The problem with this site is that its charges are mixed at close range. The target is the HTH cro/C1-type domain-containing protein from Desulforamulus, and the patch in question sets basic side chains beside a cluster of acidic ones, then runs into a tail of glycine and glutamate. A binder has to match each charge with its opposite while still finding something to pack against. Everything I describe, structures and outcomes alike, came from a structure prediction model; none of it was measured in an assay.

The target: MVMQLRSLLKHIVDDRGLSIQQVAKDIDYDINAVEELYYDEMDCYPRELVAKLCTYLGIPVSDLFGLEGE

The starting antibody: VH: QVQLVQSGAEVKKPGASVKVSCKASGYNFRDHRINWVRQATGQGLEWMGGMAPYNGKAGYAQKFQGRVTMTTNTAISTAYMELSSLRSEDTAVYYCVRKAPKYRGKVVLYYYDPWGQGTLVTVSS VL: QSVLTQPPSASGTPGQRVTISCSGSSSNIGSGNVSWYQQLPGTAPKLLIYSNNNRPSGVPDRFSGSKSGTSASLAIGGLQSEDEADYYCAATPSGSRHVWVFGGGTRLTVL

Predicted structure:
């Protein structure tokens, strides 16, 4: 079984009380792409977006993503 | 309490269209996909499609491609399913249902809850 | 014609354990997660089990789910007259993160 990759961005951002609009502004990245990742609707992840988010949030890449499990 | 409340029963003639509404409450409507499932009398459940409210992007089951349109009005937390060129075979109860995540550490579980109460659409000549 | 195969009927007496099978393929159950729904007469389906073996809050622990290979099973222990309903399994096909497929349903009778 190949588990599906899922974005944890919404969970992280909401838990910290951050606005996704402010996050997109602070990392200087296209809001539509940030929103797509936030809502776990992005199929292909830009290297730059992932790097900027992890840097901004102070997290490793491994914290940004999870797997659909059981 | 999370709820999906659907519009009332409809009677239509073949060739007409129907638009069923589904009003959400108890959560942020933009957060979760809405799916539409139908059930003909005495038959099983059939997935029709689903959509993401935050950007309005929908995906449809192949059987309904070209006849179904799924939209939202996020200002009133409402999803819509419109089915055109109705036939007698489209007589069914139509349900909306939310797809939501549950987070357990780095594991994500998805569940489909709640379901709307259903909307009977009868197509008769 | 449902994508997933369930027996059309099942029966048991109060207090017994009943299982309902759901047979699929490597492209759905084999690669994805299974959920189960109870539909009482004249009502909307209600979630019983999600992600193969998880019970949502409010579902009694006598309901349990399992998955092995390309098949899934719903078990109902301590059968009660209120359990008389239609039961549906559902799964997501592999490579399709938003597509959903159903079994044909099983009518459970409590004798």
């Amino acid at each position: 079984m190949v588990m599906q990759l899922r974005s944890l961005l919404k969970h992280i951002v909401d838990d910290r009380g951050l606005s996704i609009q402010q996050v997109a502004k602070d990392i200087d990245y296209d809001i539509n792409a940030v929103e797509e990742l936030y809502y776990d609707e992005m199929d292909c992840y830009p290297r730059e977006l992932v790097a900027k988010l992890c840097t901004y949030l102070g997290i490793p890449v491994s914290d940004l993503f999870g797997l659909e499990g059981e | 309490q999370v709820q999906l409340v659907q519009s009332g029963a409809e009677v239509k003639k073949p060739g007409a269209s129907v638009k069923v509404s589904c009003k959400a409450s108890g959560y942020n409507f933009r957060d979760h996909r809405i799916n539409w499932v139908r059930q003909a009398t005495g038959q099983g459940l059939e997935w029709m499609g689903g959509m993401a409210p935050y950007n309005g992007k929908a995906g449809y089951a192949q059987k309904f491609q070209g006849r179904v349109t799924m939209t939202t009005n996020t200002a009133i937390s409402t999803a819509y399913m419109e089915l055109s060129s109705l036939r007698s075979e489209d007589t069914a109860v139509y349900y909306c249902v939310r797809k939501a995540p549950k987070y357990r550490g780095k594991v994500v579980l998805y569940y489909y809850d709640p379901w709307g109460q259903g909307t009977l659409v009868t197509v008769s000549s | 014609q449902s994508v997933l195969t369930q027996p059309p009927s099942a029966s048991g007496t109060p207090g017994q354990r009943v299982t309902i099978s759901c047979s699929g393929s490597s492209s759905n159950i084999g690669s994805g997660n299974v959920s189960w729904y109870q539909q009482l007469p004249g009502t909307a389906p209600k979630l019983l089990i999600y992600s193969n073996n998880n019970r949502p809050s409010g579902v009694p622990d006598r309901f349990s789910g399992s998955k092995s290979g390309t098949s899934a099973s719903l078990a109902i222990g301590g059968l009660q007259s209120e359990d008389e309903a239609d039961y549906y399994c559902a799964a997501t096909p592999s490579g399709s993160r938003h597509v959903w497929v159903f079994g044909g349903g099983t009518r459970l009778t409590v004798l």

I number each antibody chain sequentially. In the starting model, heavy Arg30 and Arg33 paired with the target's Glu35 and Glu41, and heavy Asp31 paired with its Lys10. The third heavy loop ran along the target's Leu67 to Gly69 strand, while the light chain reached Asp40 and the tail. This was the first reference, and each variant below was compared with the best design so far.

The first variant put glutamate in place of light Ser31, in the first light-chain loop. Following this swap, predicted binding to the target was essentially unaltered, and the reference stayed. The serine had only grazed the target's Met1 and Val2, and the glutamate only grazed Met1. With so little contact before or after, there was probably little to change.

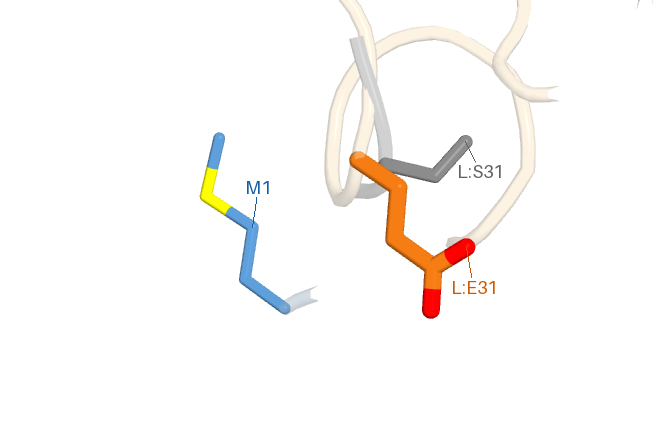
Glutamate (orange) in place of light Ser31 (gray), near the target's Met1 (blue). These views use one predicted model apiece and draw its polar contacts as dashes; the discussion ignores those that don't recur across predictions.

Next came valine in place of heavy Tyr54, in the second heavy loop. Against the target, the valine form was predicted to perform worse than the reference, which was kept. Both side chains packed on the target's Glu35, Tyr39 and Glu41, but heavy Asp31 lost its packing on Lys10. Valine is smaller and has no aromatic ring, which may be why it filled the site less well.

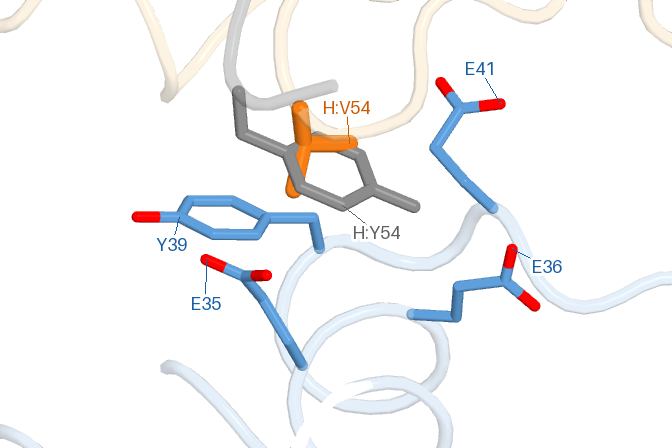
Valine in place of heavy Tyr54, with the target's Glu35, Glu36, Tyr39 and Glu41.

Glutamate then replaced heavy Asp31, in the first heavy loop. Here the swap lowered predicted binding, so aspartate stayed. Glutamate kept the salt bridge to the target's Lys10 and even added packing on Tyr39. Being longer, though, it also came near Asp14, and that like charge may have been the cost.

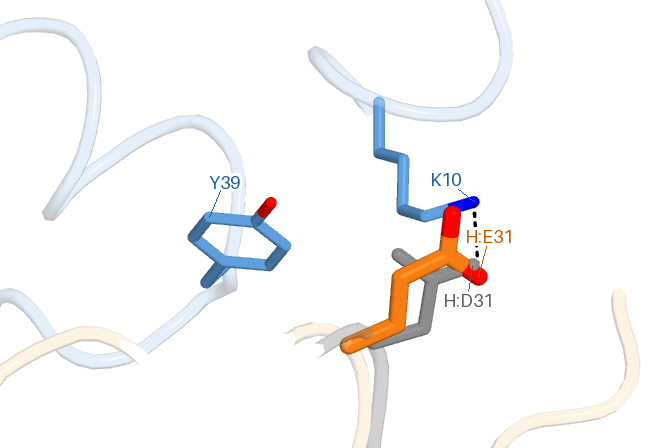
Glutamate in place of heavy Asp31, with the target's Lys10 and Tyr39.

In the third heavy loop, asparagine took the place of heavy Leu109. Predicted binding under this swap was preserved, at about the reference's level, and leucine was retained. Leucine had packed on the target's Gly69 and Glu70; the asparagine side chain instead hydrogen-bonded to the backbone of Gly69. One plausible reading is that the polar contact made up for the lost packing.

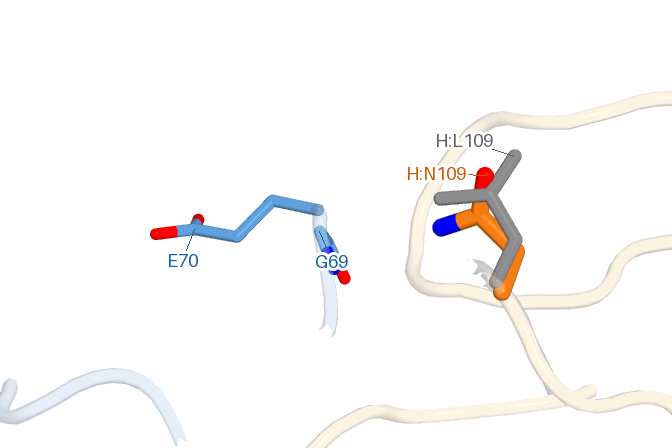
Asparagine in place of heavy Leu109, with the target's Gly69 and Glu70.

It was isoleucine in place of heavy Tyr54 that came next, and its predicted consequence was that binding worsened. The reference held. Isoleucine touched the same Glu35, Tyr39 and Glu41 as tyrosine, while on the light chain Asn33 and His98 lost hydrogen bonds to Glu68 and Glu41. Isoleucine is bulkier than valine but equally lacks a ring, so aromaticity may matter here.

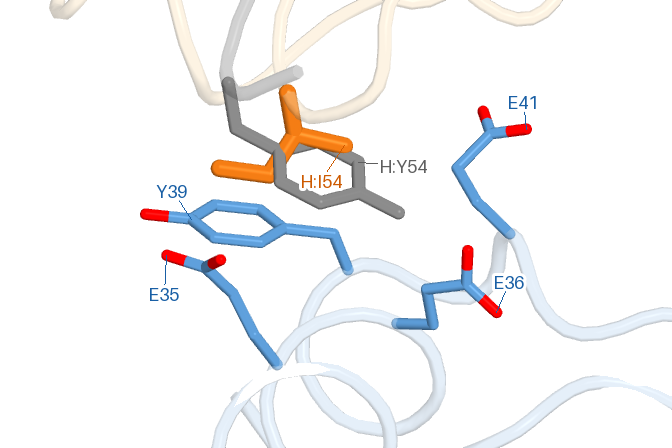
Isoleucine in place of heavy Tyr54, with the target's Glu35, Glu36, Tyr39 and Glu41.

Isoleucine also went in place of heavy Val107, in the third heavy loop. The prediction was that this swap made the antibody bind the target no differently, and valine stayed. Both side chains packed on the target's Gly69. The two are close in size and equally greasy, which probably explains the tie.

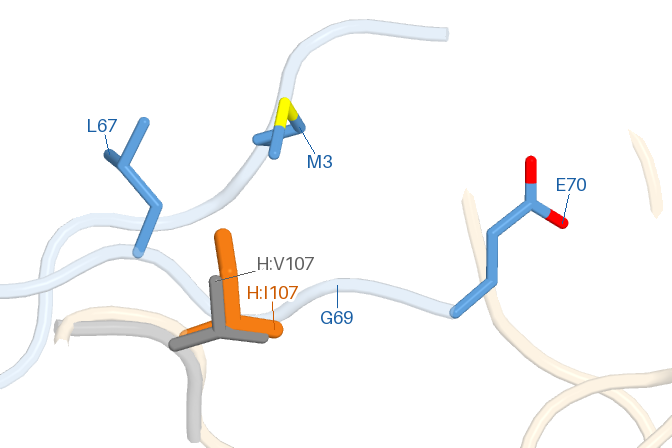
Isoleucine in place of heavy Val107, with the target's Met3, Leu67, Gly69 and Glu70.

On the light chain, phenylalanine replaced Asn52 in the second loop. Following the swap, predicted binding was again about unaltered, and asparagine was kept. Asparagine had hydrogen-bonded to the target's Glu70; phenylalanine packed on it instead. A polar contact was apparently traded for a nonpolar one of similar worth.

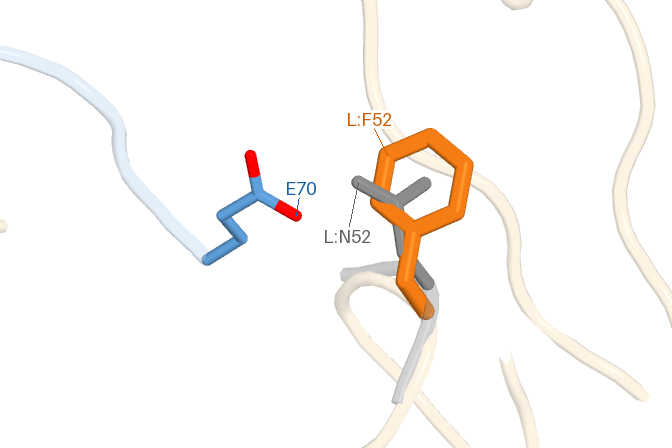
Phenylalanine in place of light Asn52, with the target's Glu70.

Then three swaps arrived together: arginine in place of heavy Tyr54, threonine in place of heavy Leu109, and lysine in place of light Arg97. Against the target, this form was predicted to perform far worse than the reference, so none was carried forward. The original Arg97 had formed salt bridges with Asp40 and Asp43. The model could not place the changed side chains reliably, so the contacts don't say which swap did the damage.

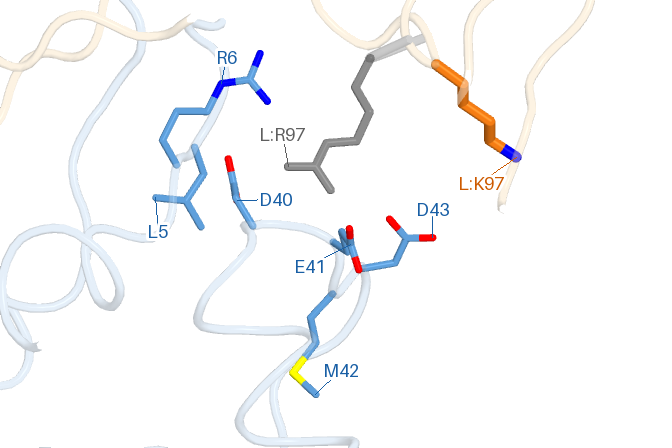
Lysine in place of light Arg97, with the target's Leu5, Arg6, Asp40, Glu41, Met42 and Asp43.

Another triple followed: tyrosine in place of heavy Asp31, threonine in place of heavy Leu109, and aspartate in place of light Gly32. Together they lowered predicted binding by a large margin, and the reference stood. Tyrosine cannot offer the negative charge that Asp31 gave Lys10, which may have contributed. With no dependable placement, however, the blame can't be divided.

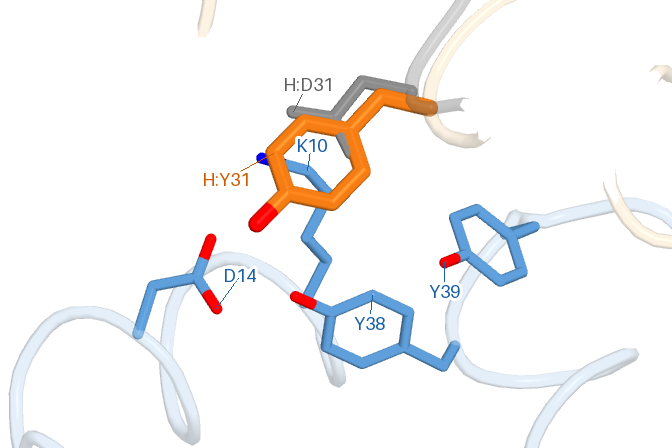
Tyrosine in place of heavy Asp31, with the target's Lys10, Asp14, Tyr38 and Tyr39.

Phenylalanine was next placed at heavy Lys106, in the third heavy loop. Predicted binding under this swap was impaired, and lysine was kept. The lysine side chain had bridged to the target's Asp63, hydrogen-bonded to the backbone of Ser62 and packed on Leu8. Phenylalanine kept only the backbone pairing with Leu67; losing the positive charge opposite Asp63 is the likely reason.

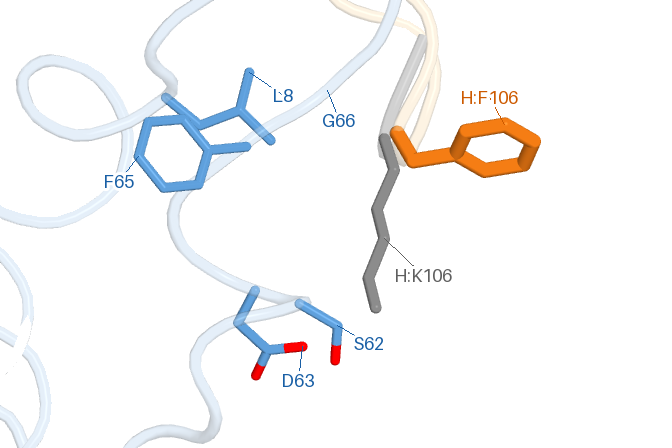
Phenylalanine in place of heavy Lys106, with the target's Leu8, Ser62, Asp63, Phe65 and Gly66.

It was arginine in place of light Ser51, in the second light loop, that we looked at next, and binding was predicted to worsen. Serine stayed. Arginine gained packing on the target's Gly69 and a hydrogen bond to its backbone, but heavy Leu109 lost its packing on the tail and light Asn33 its bond to that same backbone. The bulkier side chain may have crowded out its neighbors.

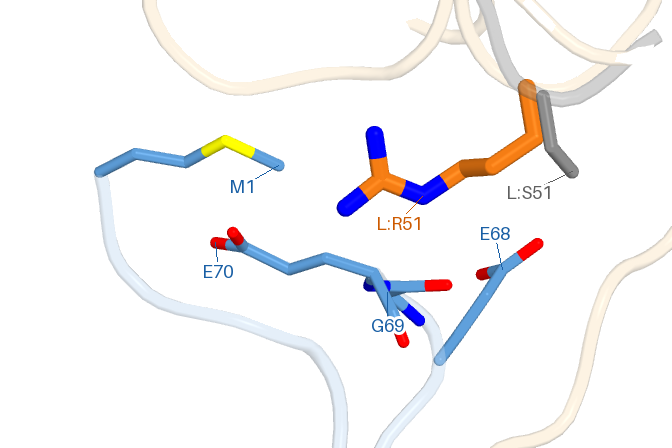
Arginine in place of light Ser51, with the target's Met1, Glu68, Gly69 and Glu70.

A third triple put lysine in place of heavy Tyr54, leucine in place of heavy Tyr110, and proline in place of light Arg97. The prediction was that it made the antibody bind the target far worse, and the reference was unchanged. Proline cannot supply the charge that Arg97 gave Asp40 and Asp43, a possible factor. Again no trustworthy placement emerged, so the three effects stay tangled.

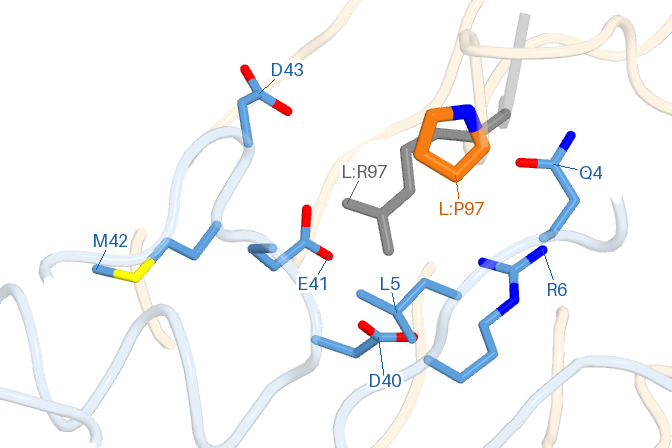
Proline in place of light Arg97, with the target's Gln4, Leu5, Arg6, Asp40, Glu41, Met42 and Asp43.

Tryptophan then replaced light Asn33, in the first light loop. Following this swap, predicted binding was enhanced, and tryptophan joined the reference. Asparagine had only hydrogen-bonded, to Glu68 and the backbone of Gly69. Tryptophan kept a bond to Glu68 and packed on Met1, Met3, Glu68, Gly69 and Glu70, so its large aromatic surface probably helped.

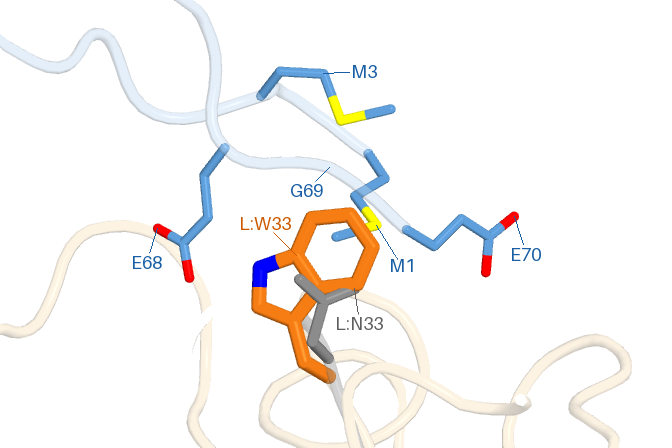
Tryptophan in place of light Asn33, with the target's Met1, Met3, Glu68, Gly69 and Glu70.

With Trp33 in place, glutamate replaced heavy Tyr110, in the third heavy loop. Against the target, this form was predicted to perform better than the reference, and it became the new one. Tyrosine had packed on Arg6 and Glu68 and hydrogen-bonded to Asp40. Glutamate gave up the last two but formed a salt bridge with Arg6, and that opposite charge is the likeliest gain.

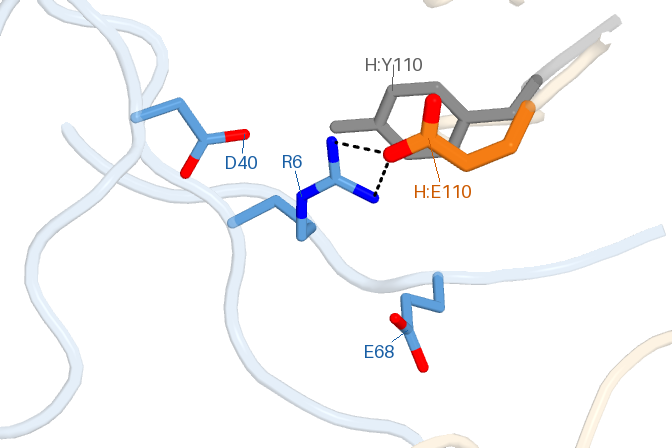
Glutamate in place of heavy Tyr110, with the target's Arg6, Asp40 and Glu68.

Onto that reference went phenylalanine in place of heavy Tyr54, glutamate in place of light Ser31, and leucine in place of light Trp100. Here the three together raised predicted binding, and all were carried forward. Phenylalanine kept tyrosine's contacts and added Glu36, Glu31 now packed on Met1, and position 100 had no steady target contact either way. Extra packing may have helped, but no single swap can take the credit.

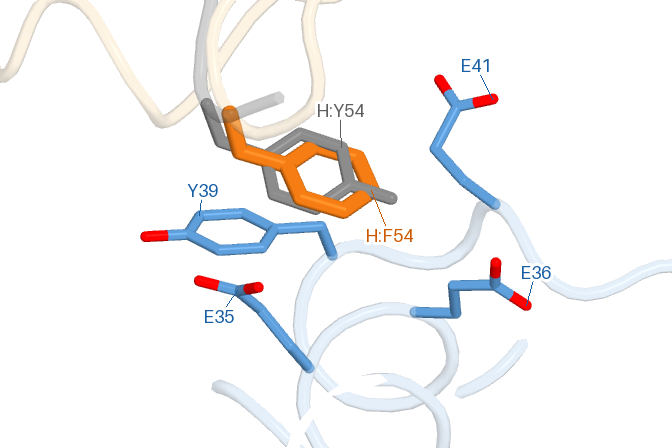
Phenylalanine in place of heavy Tyr54, with the target's Glu35, Glu36, Tyr39 and Glu41.

That last reference was the best overall, predicted to bind far better than the start. It carried heavy Phe54 and Glu110 with light Glu31, Trp33 and Leu100.

The final antibody: VH: QVQLVQSGAEVKKPGASVKVSCKASGYNFRDHRINWVRQATGQGLEWMGGMAPFNGKAGYAQKFQGRVTMTTNTAISTAYMELSSLRSEDTAVYYCVRKAPKYRGKVVLEYYDPWGQGTLVTVSS VL: QSVLTQPPSASGTPGQRVTISCSGSSSNIGEGWVSWYQQLPGTAPKLLIYSNNNRPSGVPDRFSGSKSGTSASLAIGGLQSEDEADYYCAATPSGSRHVLVFGGGTRLTVL

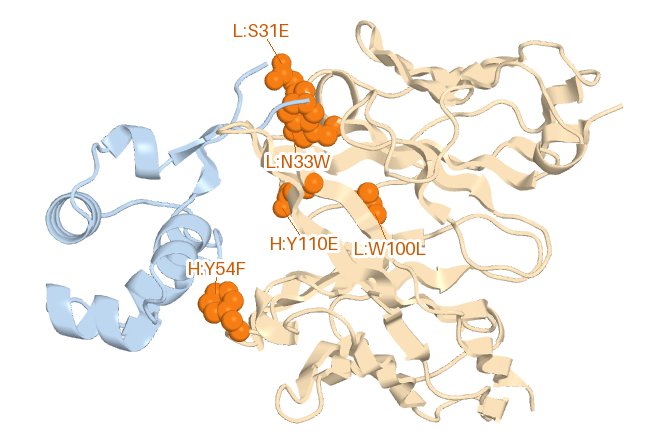
The whole final complex, target in pale blue and binder in pale orange, with the side chains that differ from the start as orange spheres.

So what does this target want from a binder? The predictions favor matching its charges one by one. Heavy Asp31 suits Lys10, and the longer glutamate did not do as well. Heavy Lys106 suits Asp63, and heavy Glu110 suits Arg6. Light Arg97 sits well by Asp40, though its replacements were tried only in combinations. Heavy 54 favors an aromatic ring beside Tyr39 and the glutamates: valine and isoleucine fell short, while phenylalanine was seen only in company. Light 33 favors a broad aromatic that can cover the methionines and the tail. Light 51 is better left small than filled with arginine. Heavy 107, heavy 109 and light 52 each tolerated the one swap tested alone, so they seem less promising places to look for gains. Whether any of these antibodies really binds remains unknown.